Interviewer: The target is the CRISPR-associated endoribonuclease Cas2 from the TACK group: MYTLVIYDIPDDGVRVKVSDLCKRFGLARIQKSAFLGDLSSSVRKELVAALRRVLGERDGNIQVFVICRADLSLRTVIGKPFHEYISEAGDLFV

The starting nanobody, numbered sequentially rather than by an antibody scheme, is: QVQLQESGGGLVQAGGSLRLSCAASGSTDDIIPTGWYRQAPGKQRELLASIFALGGTKYADSVKDRFTISRDNAKNTVYLQINSLKPEDTAVYYCNSLKFLSGGDFTDYWGQGTQVTVSS

Modelled complex:
Amino acid sequence: MYTLVIYDIPDDGVRVKVSDLCKRFGLARIQKSAFLGDLSSSVRKELVAALRRVLGERDGNIQVFVICRADLSLRTVIGKPFHEYISEAGDLFV
Amino acid sequence: QVQLQESGGGLVQAGGSLRLSCAASGSTDDIIPTGWYRQAPGKQRELLASIFALGGTKYADSVKDRFTISRDNAKNTVYLQINSLKPEDTAVYYCNSLKFLSGGDFTDYWGQGTQVTVSS
């Protein structure tokens, strides 16, 4: 199953931690505050628990969606891909 | 603090296998995943495989049919079995653990790396 993580978090430090966590779990960034990847249910449960610890009682929200392969295959992408925000060679964060 | 020590690298012929070990010591509680990475000269470090606290695994597509990550909790050791090795697999292999500290903070711990060299 695909896991979609989207979030709206005002604090820059917390937002960076959320994005780092998503990357470490093997999700790919698809928007400024959206990550998508194929996770087992057990790994997704661990991701949700870790995200809960990172956000804590701070302002913002995180939403986690489960999307089957068939529904994801119907996705339409309009405009330029987001990956242009990723740093070029030598700036990988993991 | 967590200390990670990789071992098991070396020189191997193409088609061969190695088992890499990542022994953890120190405060190993609250580790979320442990992962194996590699970095070849002039290339970016890449994530190959992860094993999570509840035993779930995730692999990069490039290696999922040849590499297997596993863990022995009694020895605090994570393994990477690397099979059907190709010259393109030549790199320094690193393990990394992501650990919660306090509150919502977490950090990475890295080993010093073990060299894998695959001859044709």

All structures and outcomes here are computed, and nothing is measured.

What happens with the binder swaps G56A in CDR2 and G104P in CDR3?

Designer: Predicted binding is stronger. Both glycines only graze the target. A56 rests against the target's S42, V43 and E46 and forms a backbone hydrogen bond to E46, while P104 meets the target's V54 and R58. Binder G55 also gains a backbone bond to E46, although Y37 loses its bond to target R24 and K58 loosens from target G26 and D38. Better filling of the interface may explain the gain, but neither swap can be credited alone. This variant becomes the template for further swaps.

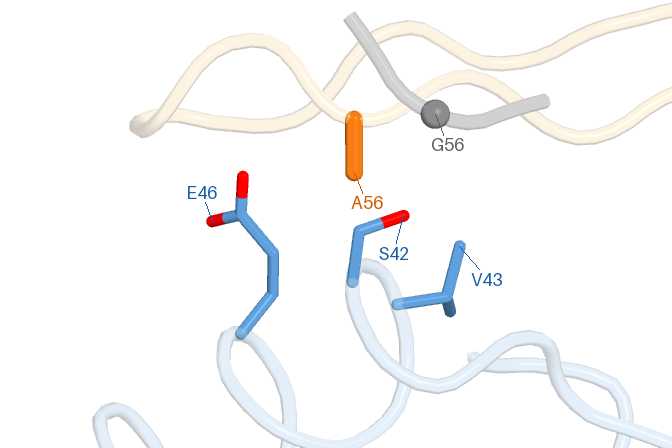
G56A beside target S42, V43 and E46, with the old side chain gray, the new one orange and target residues blue. Each close-up shows one of several predicted models, with close polar atoms joined by dashes; the text goes by what most predictions agree on, which may be fewer bonds.

Interviewer: What about A56L with F100D?

Designer: That variant is a much poorer predicted binder, with no reliable placement on the target. In the template, A56 sits against a target helix, and F100 in CDR3 covers the target's A50, R53 and V54. Leucine may crowd the first site, and aspartate puts a charge on the largely nonpolar second.

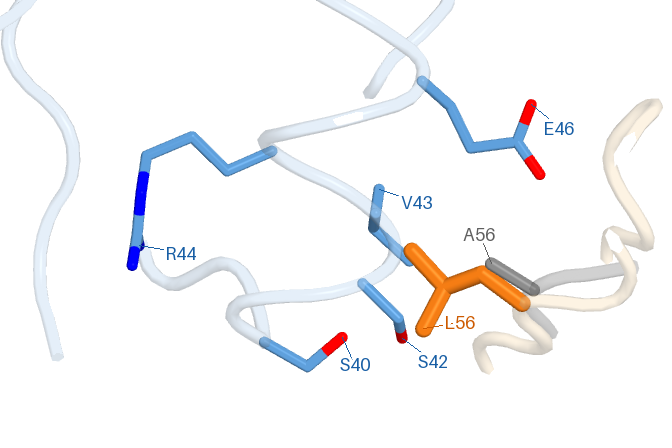
A56L laid onto the template's pose, near target S42, V43 and E46.

Interviewer: And D30T with N96K?

Designer: Predicted binding is far weaker. D30 in CDR1 forms a salt bridge with target R53, and N96 in CDR3 hydrogen-bonds to target R24. The new contacts are uncertain, but threonine removes a complementary charge, and lysine would bring a positive charge near an arginine.

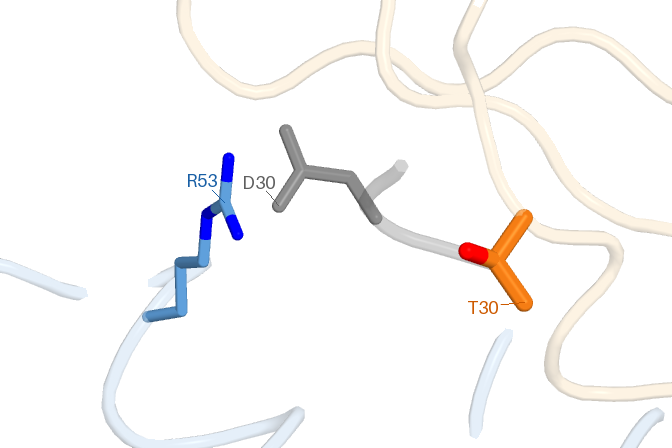
D30T superimposed on the template's pose, beside target R53.

Interviewer: How do P104L and F106Y, both in CDR3, fare?

Designer: They come out far behind in the prediction. Leucine keeps proline's contact with target R58 but loses V54. F106 lies against the target's K17, D20, L21 and V54; tyrosine gives up D20 but adds hydrogen bonds to the backbone of K17 and L21. Losing proline's rigidity may matter, though these mixed contact changes do not explain so large a drop.

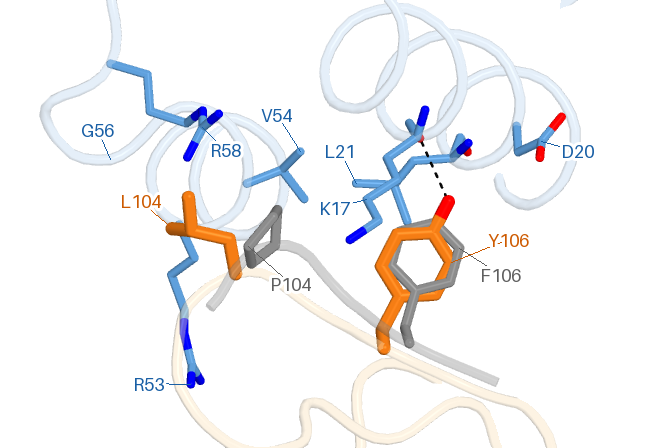
P104L and F106Y among target K17, D20, L21, V54 and R58.

Interviewer: What do F52Y and A56W do in CDR2?

Designer: Together they are predicted to be very harmful, and no convincing complex emerges. F52 normally nestles against the target's F25, V43 and E46, with A56 sharing the latter two. An added hydroxyl, a bulky indole or both may be more than that space accepts.

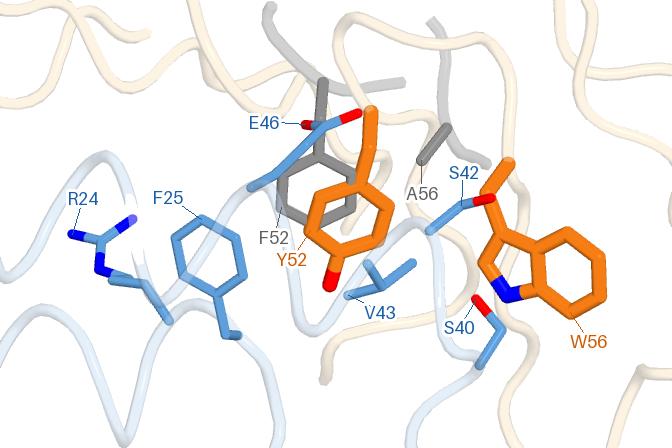
F52Y and A56W near target F25, S42, V43 and E46.

Interviewer: And L98R by itself?

Designer: Predicted binding is much weaker. L98 in CDR3 leans on target R24, whose long side chain offers nonpolar surface as well as charge. The variant's position is unresolved, but repulsion between two arginines is a plausible cause.

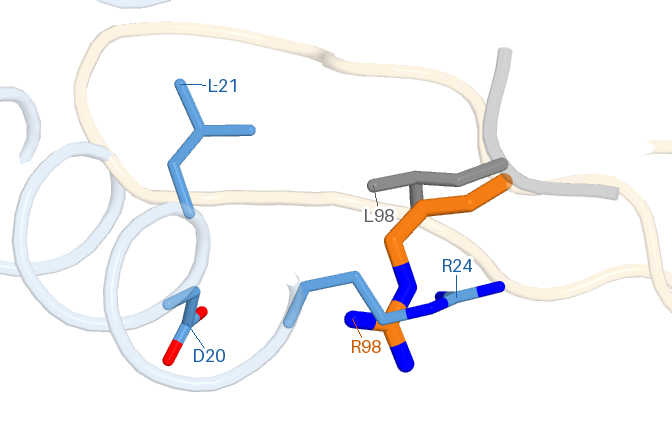
L98R laid onto the template's pose, near target D20, L21 and R24.

Interviewer: What about D30L and I32V in CDR1?

Designer: This is a far poorer predicted binder, without a dependable binding arrangement. Leucine cannot keep the salt bridge to target R53, and valine shortens the side chain resting on target F25. Both variants that remove D30 do badly, which suggests its charge matters, but each carries a second swap.

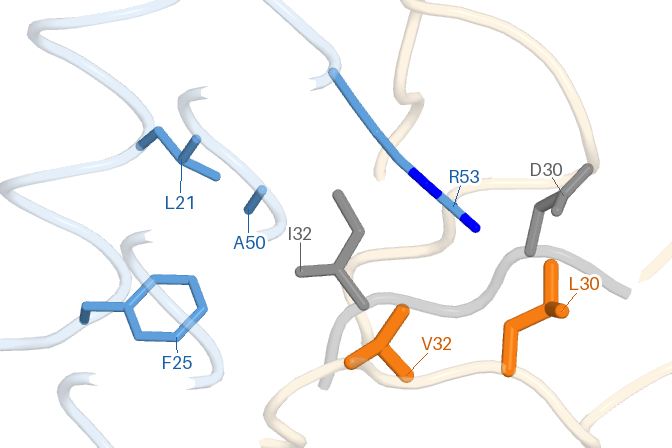
D30L and I32V with target L21, F25, A50 and R53.

Interviewer: How does L54E in CDR2 turn out?

Designer: It comes out behind in the prediction. Like leucine, glutamate lies against target E46 and bonds to it through the backbone. It also sets a negative charge close to that of E46, so repulsion is the likely cost.

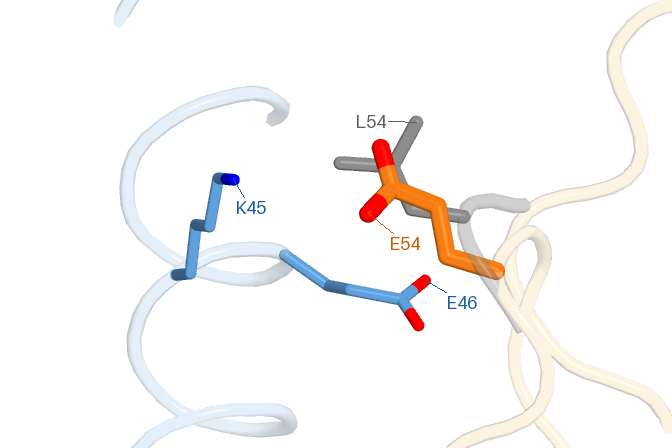
L54E beside target K45 and E46.

Interviewer: What happens with K58I and P104F?

Designer: The pair is predicted to be strongly harmful. Binder K58 in CDR2 only skims the target around F25, D38 and L39, while P104 sits on target V54 and R58. Phenylalanine might disturb the loop's shape, or the lysine might matter more than its light contacts suggest. With no trustworthy structure for the variant, the cause stays open.

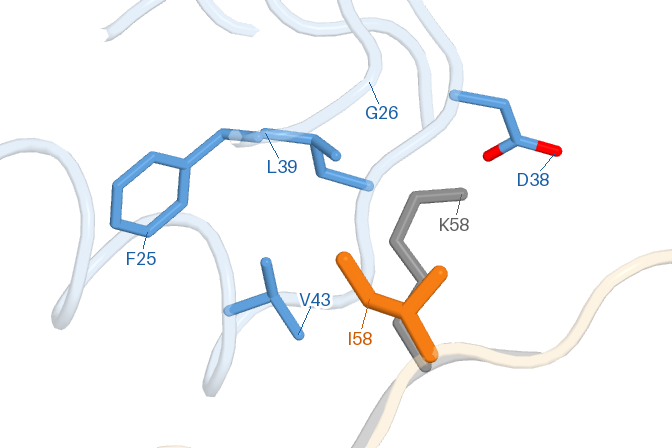
K58I superimposed on the template's pose, near target F25, G26, D38, L39 and V43.

Interviewer: And F106W alone?

Designer: Predicted binding is far weaker. Tryptophan still meets the target's K17 and D20 but loses L21 and V54, the hydrophobic partners of phenylalanine. The larger ring system probably cannot settle into the same space.

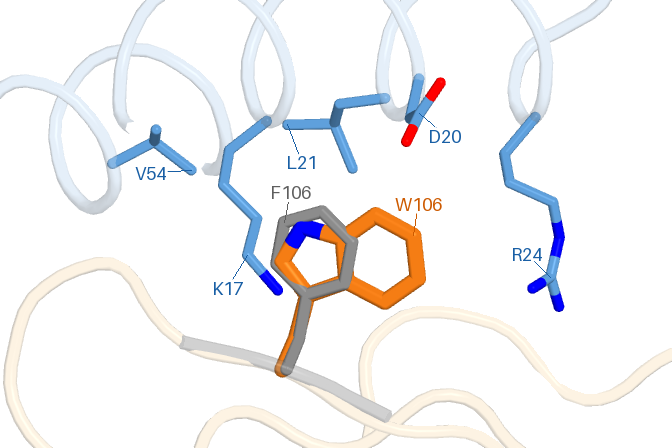
F106W among target K17, D20, L21, R24 and V54.

Interviewer: What does G103L in CDR3 do?

Designer: It is predicted to be helpful. Glycine hardly reaches target R58, whereas leucine lies along target R53 and makes a backbone hydrogen bond to R58. The side chain seems to use the arginine's nonpolar stem, perhaps steadying the loop for that bond. G103L joins the template.

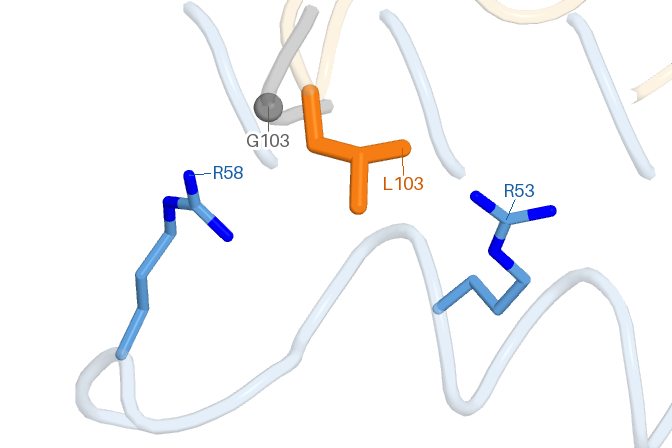
G103L beside target R53 and R58.

Interviewer: How about L98G with F106L?

Designer: That variant falls far behind in the prediction and cannot be placed with confidence. Glycine removes the side chain that covers target R24, and leucine replaces the ring against target K17, D20, L21 and V54. Either could leave too little contact surface, and glycine may also loosen the loop.

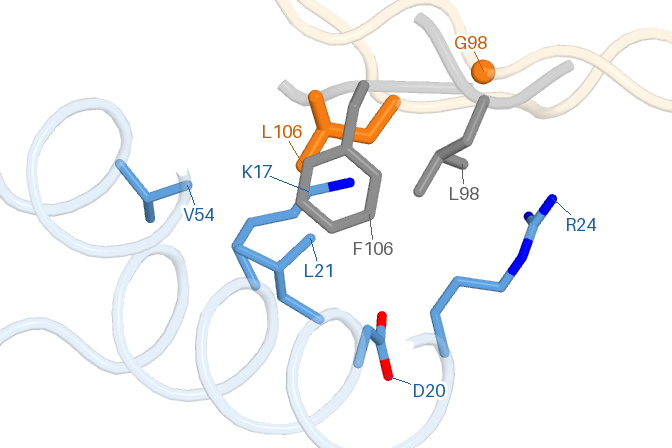
L98G and F106L laid onto the template's pose, near target K17, D20, L21, R24 and V54.

Interviewer: And F100W?

Designer: It is predicted to be harmless, with no clear gain. Tryptophan covers the same target residues, A50, R53 and V54. Nearby, binder L103 slips off target R53 and binder F106 off target V54, which may offset any benefit of a larger ring. The template keeps F100.

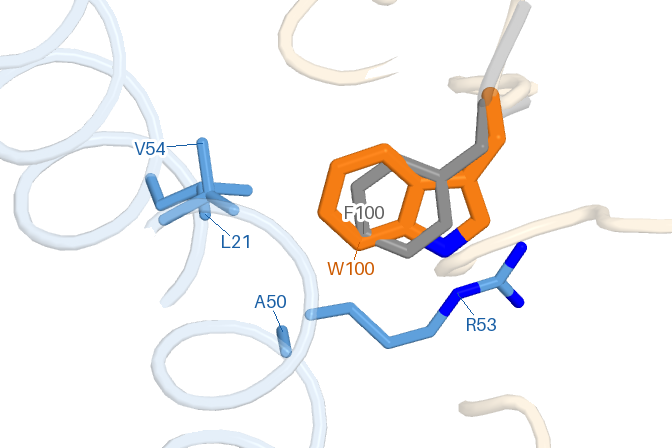
F100W with target L21, A50, R53 and V54.

Interviewer: What about P33I in CDR1 with N96R?

Designer: Predicted binding is much weaker, and the binding geometry is unclear. P33 only brushes target R24, while N96 hydrogen-bonds to it. As with N96K and L98R, a positive side chain would sit near that arginine. Repulsion fits all three, though neither swap at 96 appears alone.

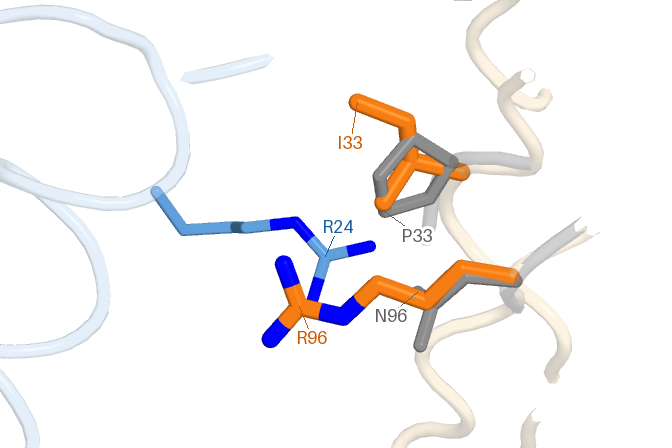
P33I and N96R superimposed on the template's pose, beside target R24.

Interviewer: How do P33M and F106Y fare?

Designer: They make a better predicted binder, and both enter the template. Where proline scarcely meets target R24, methionine lies against both R24 and F25. Tyrosine again gives up target D20, keeps K17, L21 and V54, and hydrogen-bonds to the backbone of K17 and L21. Either swap could supply the gain. Since tyrosine is acceptable here, its earlier setback may reflect P104L or that particular combination.

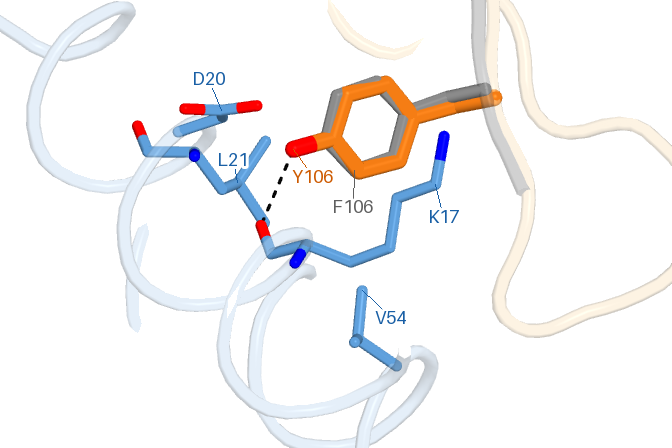
F106Y among target K17, D20, L21 and V54.

Interviewer: What does D105E in CDR3 do?

Designer: Predicted binding is essentially unchanged. Both acids form a salt bridge with target K17, whose flexible side chain presumably accommodates either length. The template keeps D105.

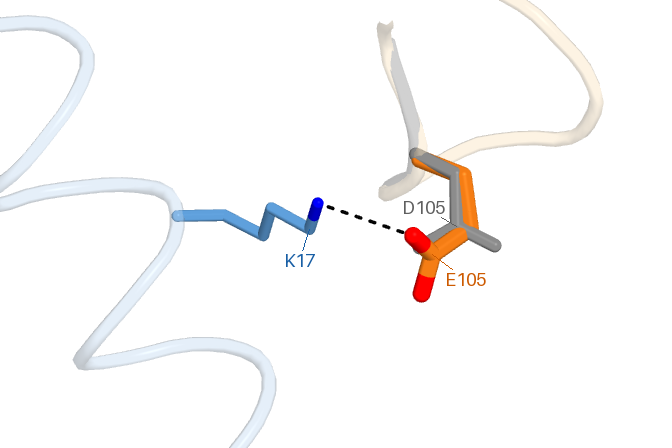
D105E beside target K17.

Interviewer: Which design is best overall?

Designer: The one carrying P33M, G56A, G103L, G104P and F106Y. It is a far better predicted binder than the start, and its interface is confidently modelled. Its sequence is: QVQLQESGGGLVQAGGSLRLSCAASGSTDDIIMTGWYRQAPGKQRELLASIFALGATKYADSVKDRFTISRDNAKNTVYLQINSLKPEDTAVYYCNSLKFLSLPDYTDYWGQGTQVTVSS

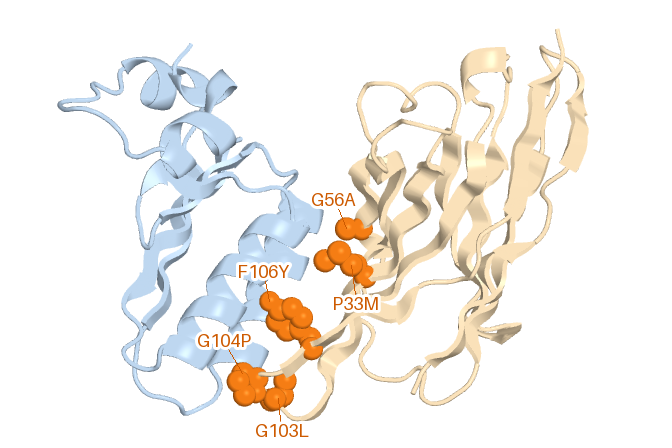
The whole final complex, with the target pale blue, the binder pale orange and side chains that differ from the start as orange spheres.

Interviewer: So what does this target want from a binder?

Designer: The predictions favor well-fitted nonpolar side chains on its helices, with complementary charges alongside. In CDR3, that means phenylalanine or tryptophan at 100 over target A50, R53 and V54, leucine at 103 and proline at 104. Position 106 suits tyrosine or phenylalanine, which reach target L21 and V54 where tryptophan does not. Binder I32, M33 and F52 gather around target F25. The backbone of binder residues 53 to 56 hydrogen-bonds to target E46, with a small alanine at 56.

For charge, they favor D30 facing target R53 and either acid at 105 facing target K17. Target R24 is met by the binder's neutral N96 and L98 and a salt bridge from D108.

They disfavor positive charge near target R24 and an acid at binder position 54, next to target E46. Bulk at 56 and the loss of D30 or P104 also look worth avoiding, though that evidence comes only from paired swaps.